Substitutions in a nanobody against a Clostridium ATP synthase subunit

The target was a Clostridium protein containing the N-terminal domain of the ATP synthase F1 delta/epsilon subunit. Its binding site was a largely hydrophobic surface of beta strands and neighbouring loops.

Target sequence: MENSIKLIVSTPFKEHYNIDIKKIITESITGRIEILPKHSPLIAILKPALTEFEDINGEKHSFRSSKGLMEVTNNEVTIVCNNIENSN

The binder was a 123-residue nanobody, which began as: EVQLVESGGGLVQPGGSLRLSCAASGFTFRDYFMSWVRQAPGKGLEWIGVIGDGMPPLYNPSLKSLVTISRDNSKNTLYLQMNSLRAEDTATYYCARMPEDDSYSILGGLDIWGQGTTVTVSS

In silico complex, binder last:
Amino acid sequence: MENSIKLIVSTPFKEHYNIDIKKIITESITGRIEILPKHSPLIAILKPALTEFEDINGEKHSFRSSKGLMEVTNNEVTIVCNNIENSN
Amino acid sequence: EVQLVESGGGLVQPGGSLRLSCAASGFTFRDYFMSWVRQAPGKGLEWIGVIGDGMPPLYNPSLKSLVTISRDNSKNTLYLQMNSLRAEDTATYYCARMPEDDSYSILGGLDIWGQGTTVTVSS
Repeated sequence: MENSIKLIVSTPFKEHYNIDIKKIITESITGRIEILPKHSPLIAILKPALTEFEDINGEKHSFRSSKGLMEVTNNEVTIVCNNIENSN
Repeated sequence: EVQLVESGGGLVQPGGSLRLSCAASGFTFRDYFMSWVRQAPGKGLEWIGVIGDGMPPLYNPSLKSLVTISRDNSKNTLYLQMNSLRAEDTATYYCARMPEDDSYSILGGLDIWGQGTTVTVSS
């Protein structure tokens, strides 16, 4: 638990992810961002890109998203966007 | 000229509801993330939330249960629905535009602000 952070990913159609993860890497409009547990608060604009995350079992996952927003607060990463492809 | 004009404020009783509107002009509204921010008398600015085109809103976690943000791109209008209002929700409510480039600071990333609309919650 102490080495995990909650990931929530939503589009208008559904909540695609609501799970605990070890880290997530995505692309903001100013560059690559990596979020680890207990990351300081931020909000960022995400460009259309591949987002990768590692679950609590160490397995790697990815999804491709449209432009969106990411909020990090209270040990939780929330991403909202228009559309997601190749979600697993 | 880029302009944001809030409306819908007024006096409301505790427990009541109110919907604020923000009319946008002078820019391509659907291309921008839009925010609501409030300021209670004698207090600092408090970010309420942000919404982009075709995506769910993001909210300040402390206010998430009290508010719903929506937008209507065909009317160039941003909305804030507030429910179960309390005296502490008395504030001036502003809509604001997030610039296209970027910002990692929630409040510092807002380039154009409306004049604000005042909500007073009092019995």

Residues are numbered sequentially along each chain, without an antibody numbering scheme. The target offered nonpolar I43, I45, L69 and V80 alongside polar T30, K67, E71 and N82. All structures here were predicted, and every verdict on binding was computed from them rather than measured. Each variant was built from the best design so far, called the parent, and compared with it.

The first substitution, M55T, replaced a CDR2 methionine that lay against target G68, V80 and C81. Modelled with the target, the variant appeared to be a weaker binder. It could not be placed reliably, so its contacts were unknown. A short, polar threonine probably could not cover the surface that methionine reached.

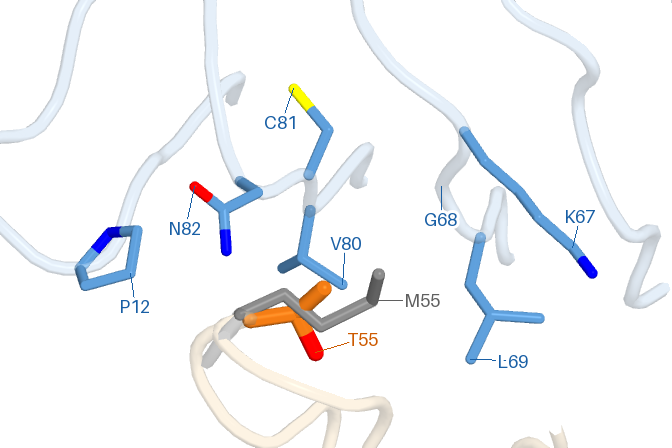
Binder M55T, with the old side chain gray, the new one orange and target residues, including G68, V80 and C81, blue. Only one of the repeated predictions is pictured each time, with dashes for its possible hydrogen bonds; the text goes by what most predictions agree on, which may be fewer bonds.

Y104F removed the hydroxyl from a CDR3 tyrosine that only grazed target I43. This form was predicted to grip about as tightly as the parent and was not kept. The phenylalanine settled against target T30, apparently to little effect.

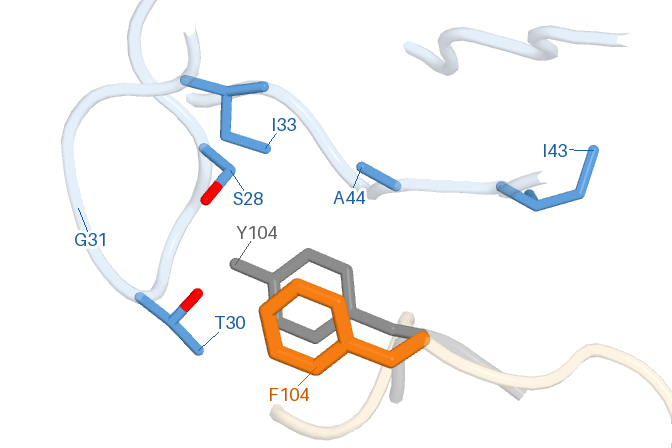
Binder Y104F with target residues including T30, I33 and I43.

L58I moved the branch point of a CDR2 side chain resting on target L69, E71, T78 and V80. It produced roughly equivalent predicted binding, and the parent stayed. Isoleucine kept the same neighbours. Binder D102 and S103 gained hydrogen bonds to the target while binder W47 left target I43, showing that new hydrogen bonds need not bring a net benefit.

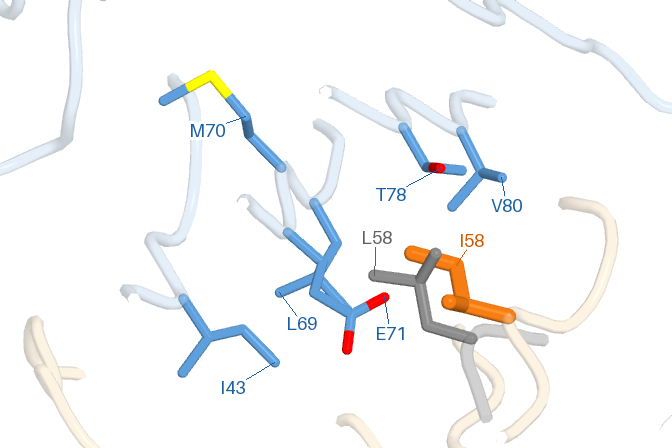
Binder L58I with target residues including L69, E71, T78 and V80.

P99G replaced a CDR3 proline that lightly brushed target I45. Predicted affinity increased greatly, and this variant became the parent. Glycine itself still hardly met I45, but the interface shifted around it. The backbone of binder D31 gained a hydrogen bond to target K67, binder M55 also reached K67, and binder D102 hydrogen-bonded to target T30. Binder W47 lost target I43 and E71, and binder L58 lost target L69. Proline restricts the backbone whereas glycine frees it, so the loop may have relaxed and let the nanobody seat itself better.

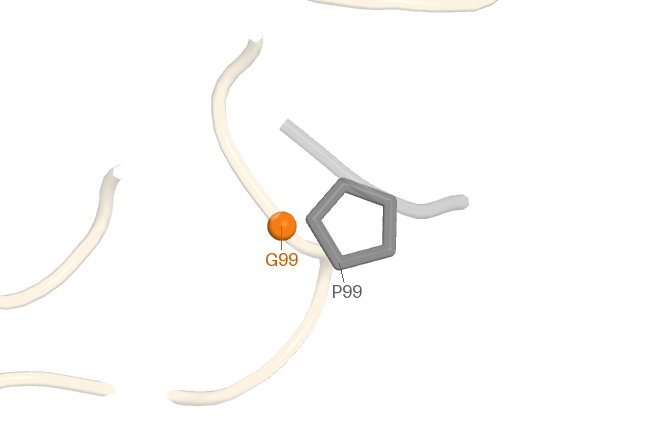
Binder P99G, with no target residue near enough to be drawn.

L58I was then tried in the P99G parent, where the leucine touched target E71 and T78. In the modelled complex, the variant seemed a weaker binder. Isoleucine added target L69 and V80, and binder M55 also reached V80, so the contacts did not explain the decline. The same substitution can evidently fare differently in different parents.

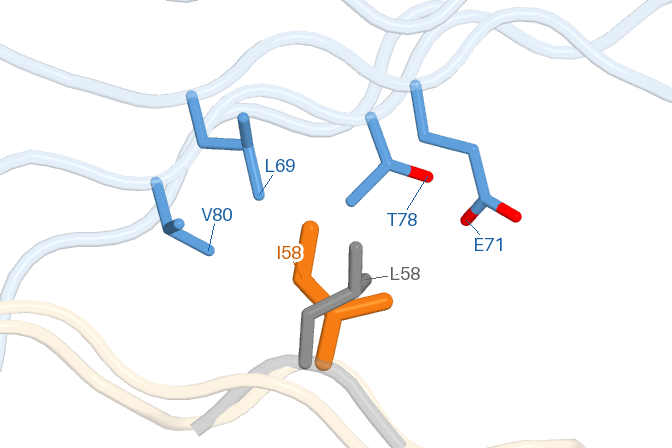
Binder L58I with target L69, E71, T78 and V80.

Y104F was also repeated, with the tyrosine now skimming target P41 and L42. This form was expected to hold the target about as tightly as the parent, which was retained. Phenylalanine made only glancing contact with those residues and target I43, suggesting that the hydroxyl contributed little.

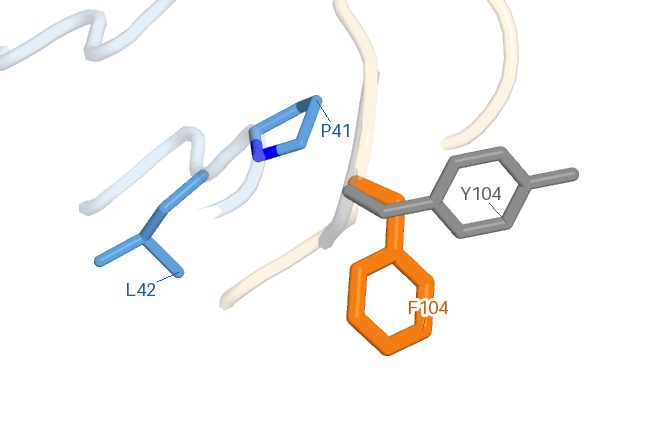
Binder Y104F with target P41 and L42.

P56L changed a CDR2 proline nestled against target S10, T11, P12 and V80. It produced far looser predicted binding than the parent. Leucine kept only P12, and binder D102 lost target T30 and L42, although binder F33 and W47 gained contacts. The compact proline ring probably both fitted this patch and held the loop in shape.

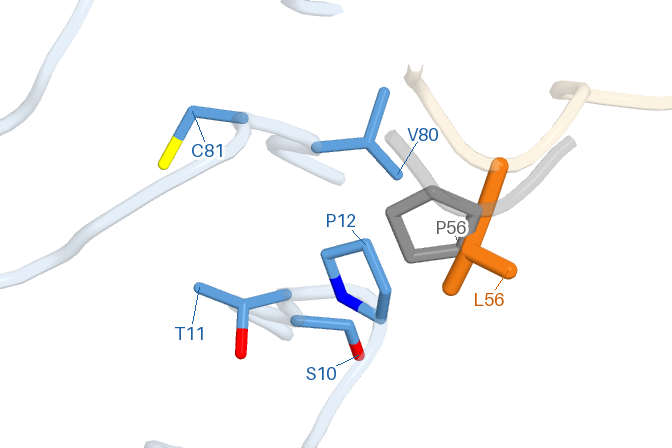
Binder P56L with target residues including S10, T11, P12 and V80.

L58F put an aromatic ring in place of the leucine beside target E71 and T78. Computed affinity decreased relative to the parent. The ring also reached target L69 and V80, but binder D53 and G54 lost their backbone hydrogen bonds to target N82. The extra bulk may have nudged CDR2 out of position.

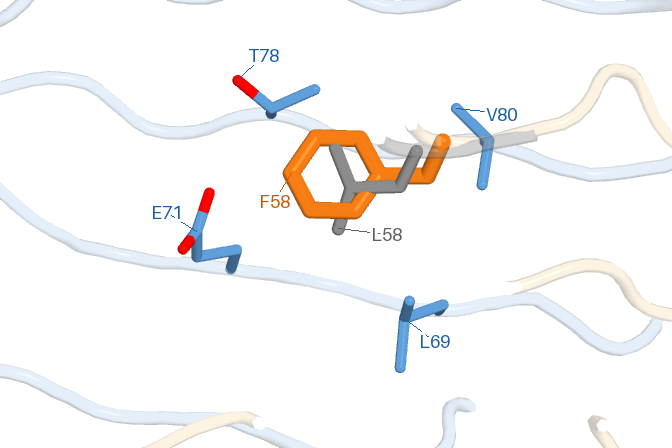
Binder L58F with target L69, E71, T78 and V80.

S103W enlarged a CDR3 serine whose backbone hydrogen-bonded to the backbone of target I43. The modelled variant seemed no different as a binder and was not carried forward. Tryptophan preserved that bond, which suggests that this position worked through its main chain, with little help from the side chain.

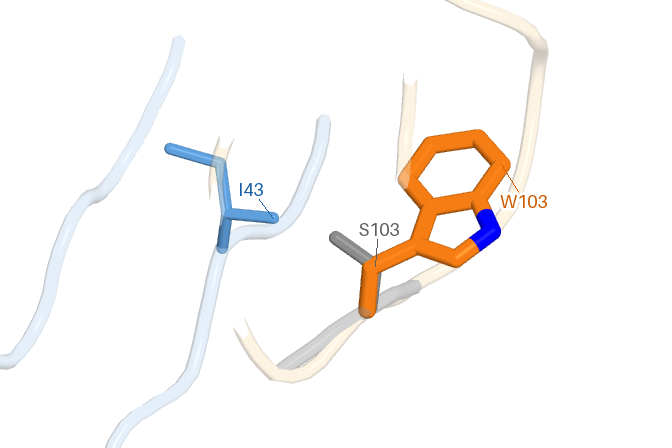
Binder S103W with target I43.

I106L exchanged a CDR3 isoleucine, which leaned on target I43, for its isomer. This form was predicted to grip far less tightly. Leucine only grazed target I43 and E71. Among other shifts, binder M55 lost target K67 and N82, and binder D102 lost target L42. Because the two side chains are equal in size and similarly hydrophobic, shape was the likely cause.

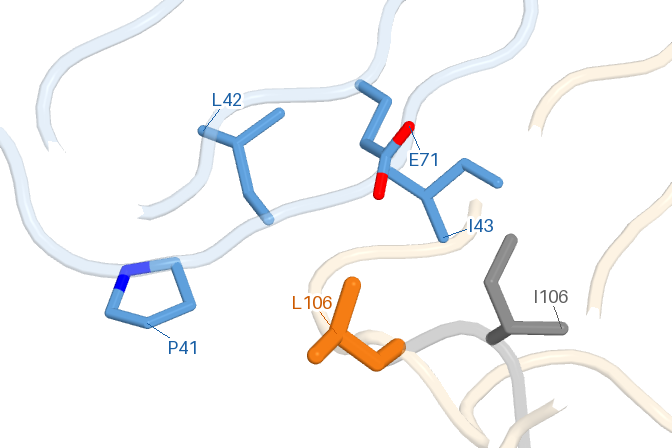
Binder I106L with target P41, L42, I43 and E71.

M98I altered another CDR3 residue lying against target I43. Compared with the parent, it gave looser computed binding. Isoleucine had no consistent contact with the target, and binder D102 again lost target L42. The longer, unbranched methionine was probably needed to reach the hydrophobic strand.

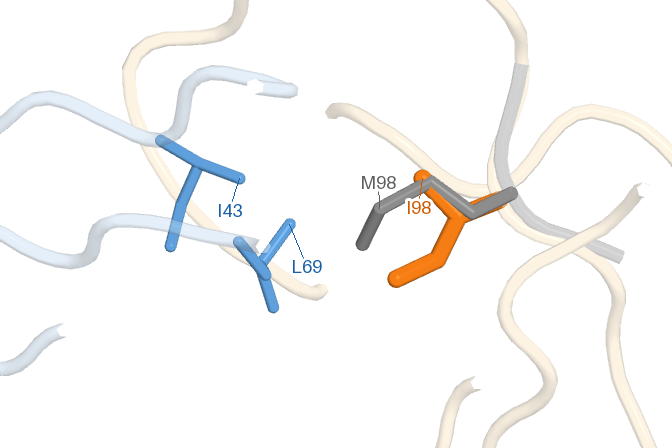
Binder M98I with target I43 and L69.

F33H swapped the CDR1 phenylalanine covering target I45, G68 and L69 for histidine. Predicted affinity fell far below that of the parent, and no dependable bound arrangement emerged. A smaller, more polar ring was presumably a poor match for this nonpolar patch.

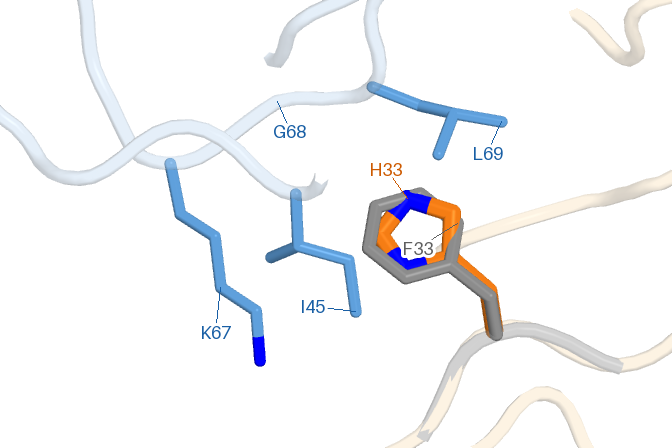
Binder F33H, laid onto the parent's pose, with target I45, K67, G68 and L69.

D101Y replaced a CDR3 aspartate that had no lasting contact with the target. Modelled in the complex, the variant appeared to be a stronger binder, and it became the parent, carrying P99G with it. Tyrosine only brushed target I29 and I45, while binder F33 gained target K67 and binder D102 hydrogen-bonded to target S28. Removing a charge near nonpolar residues may have helped, as may a better placement of the adjacent D102.

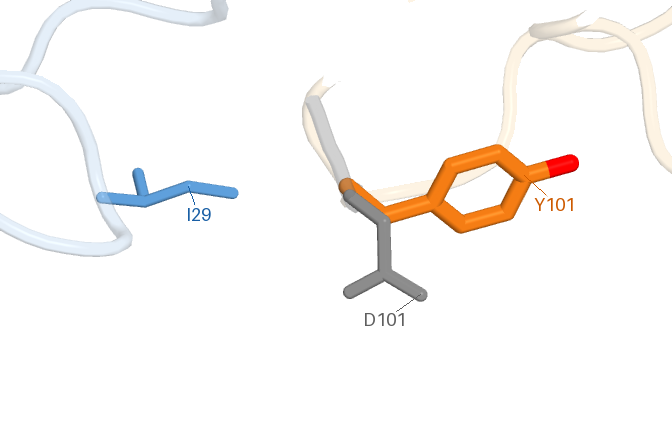
Binder D101Y with target I29.

F33Q put a flexible amide in place of the ring, which now rested on target I45, K67, G68 and L69. This form was expected to hold the target far less tightly. As with histidine, its position on the target was uncertain. Both results suggested that the patch called for a broad hydrophobic face.

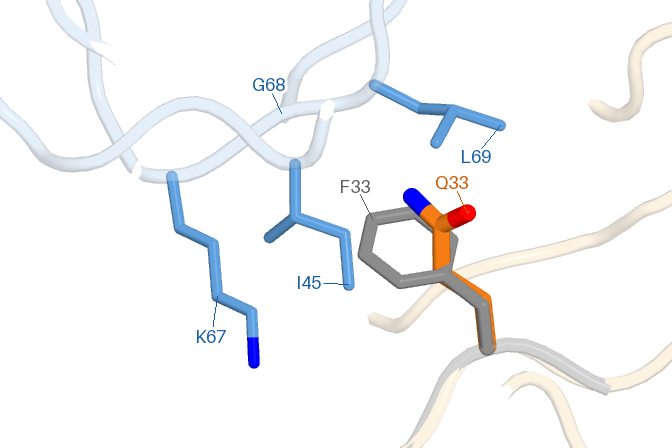
Binder F33Q, laid onto the parent's pose, with target I45, K67, G68 and L69.

G54Y added a large side chain to a CDR2 glycine whose backbone hydrogen-bonded to target N82. It produced looser predicted binding. Tyrosine lay against N82, but the backbone bonds from binder positions 53 and 54 disappeared, and binder M55 traded target K67 for V80. Glycine probably allowed a turn that presented the backbone to N82.

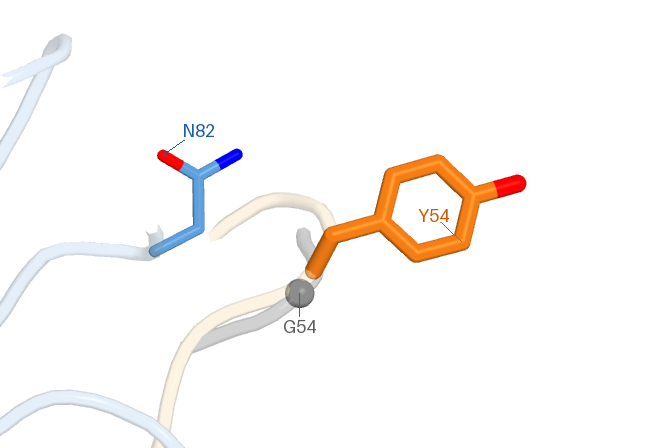
Binder G54Y with target N82.

M55W replaced the methionine that now spanned target K67, G68, C81 and N82. Computed affinity dropped sharply relative to the parent. Tryptophan kept C81 but otherwise moved to target L69 and V80. Taken with M55T, this suggested that the site suited a long, slim, flexible side chain better than a short or bulky one.

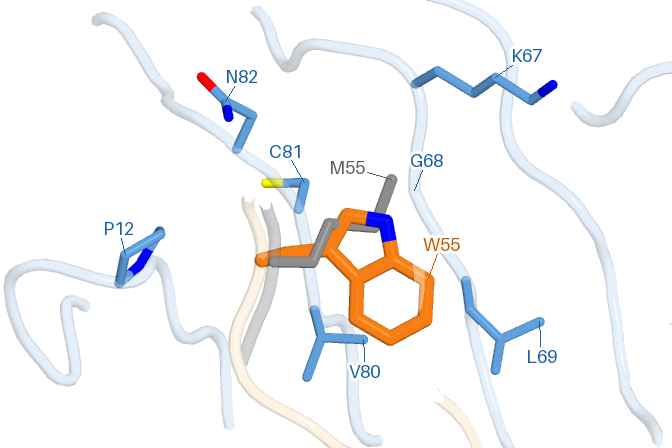
Binder M55W with target residues including K67, G68, L69, V80, C81 and N82.

Y104A removed the ring of the tyrosine that skirted target P41, L42 and I43. In the model, the variant seemed no different as a binder, and the parent stayed. Alanine still grazed P41 and L42. Like the Y104F results, this pointed to a peripheral side chain.

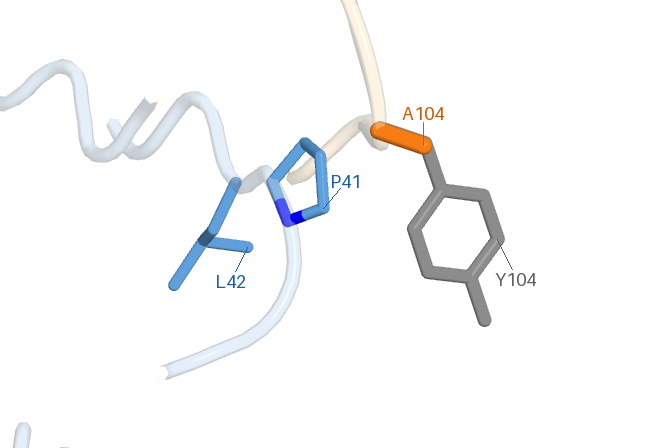
Binder Y104A with target P41 and L42.

P56Y placed tyrosine where proline sat against target S10, T11, P12 and V80. This form was predicted to grip less tightly. Tyrosine only skimmed T11, P12 and V80, and a new salt bridge from binder E100 to target K67 apparently did not compensate. As with leucine, the loss of proline's close fit was the likely cost.

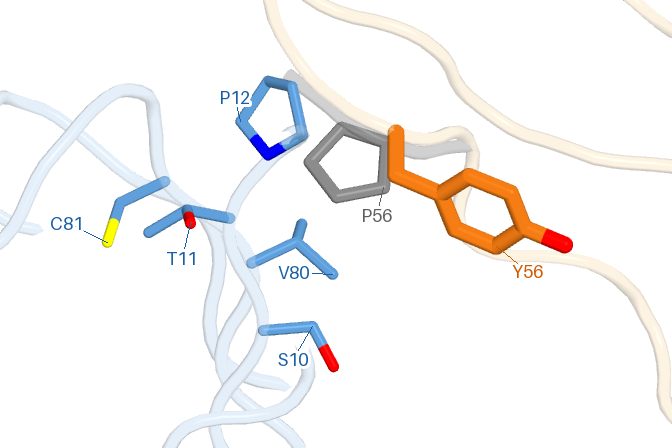
Binder P56Y with target residues including S10, T11, P12 and V80.

The best design overall carried P99G and D101Y. It was predicted to bind far better than the starting nanobody, with a confidently modelled interface.

Final sequence: EVQLVESGGGLVQPGGSLRLSCAASGFTFRDYFMSWVRQAPGKGLEWIGVIGDGMPPLYNPSLKSLVTISRDNSKNTLYLQMNSLRAEDTATYYCARMGEYDSYSILGGLDIWGQGTTVTVSS

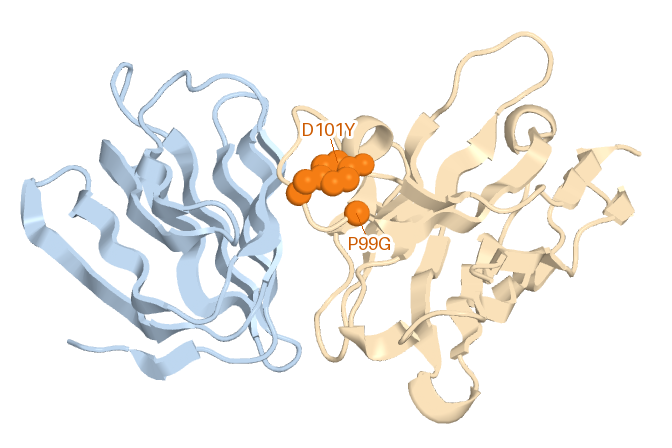
The whole final complex, with the target pale blue, the binder pale orange and the P99G and D101Y positions as orange spheres.

The predictions favored a binder that covered the target's strands with well-fitted hydrophobic side chains. These were the nonpolar ring of F33 over target I45, G68 and L69, flexible M55 beside target G68 and C81, and compact P56 against target S10 to P12 and V80. Long M98 and beta-branched I106 met target I43, while leucine at binder position 58 lay by target E71 and T78. Hydrogen bonds surrounded this core, running from the binder backbone at D31 to target K67, at D53 and G54 to target N82, and at S103 to target I43, and from binder D102 to target S28 and T30.

The predicted gains came from glycine at binder position 99 and tyrosine at 101, both of which hardly touched the target, and the side chains at 103 and 104 tolerated the changes tried. The predictions argued against polar replacements for binder F33, added bulk at positions 54, 55, 56 and 58, shorter branched residues in place of M55 or M98, and even the modest change from isoleucine to leucine at 106.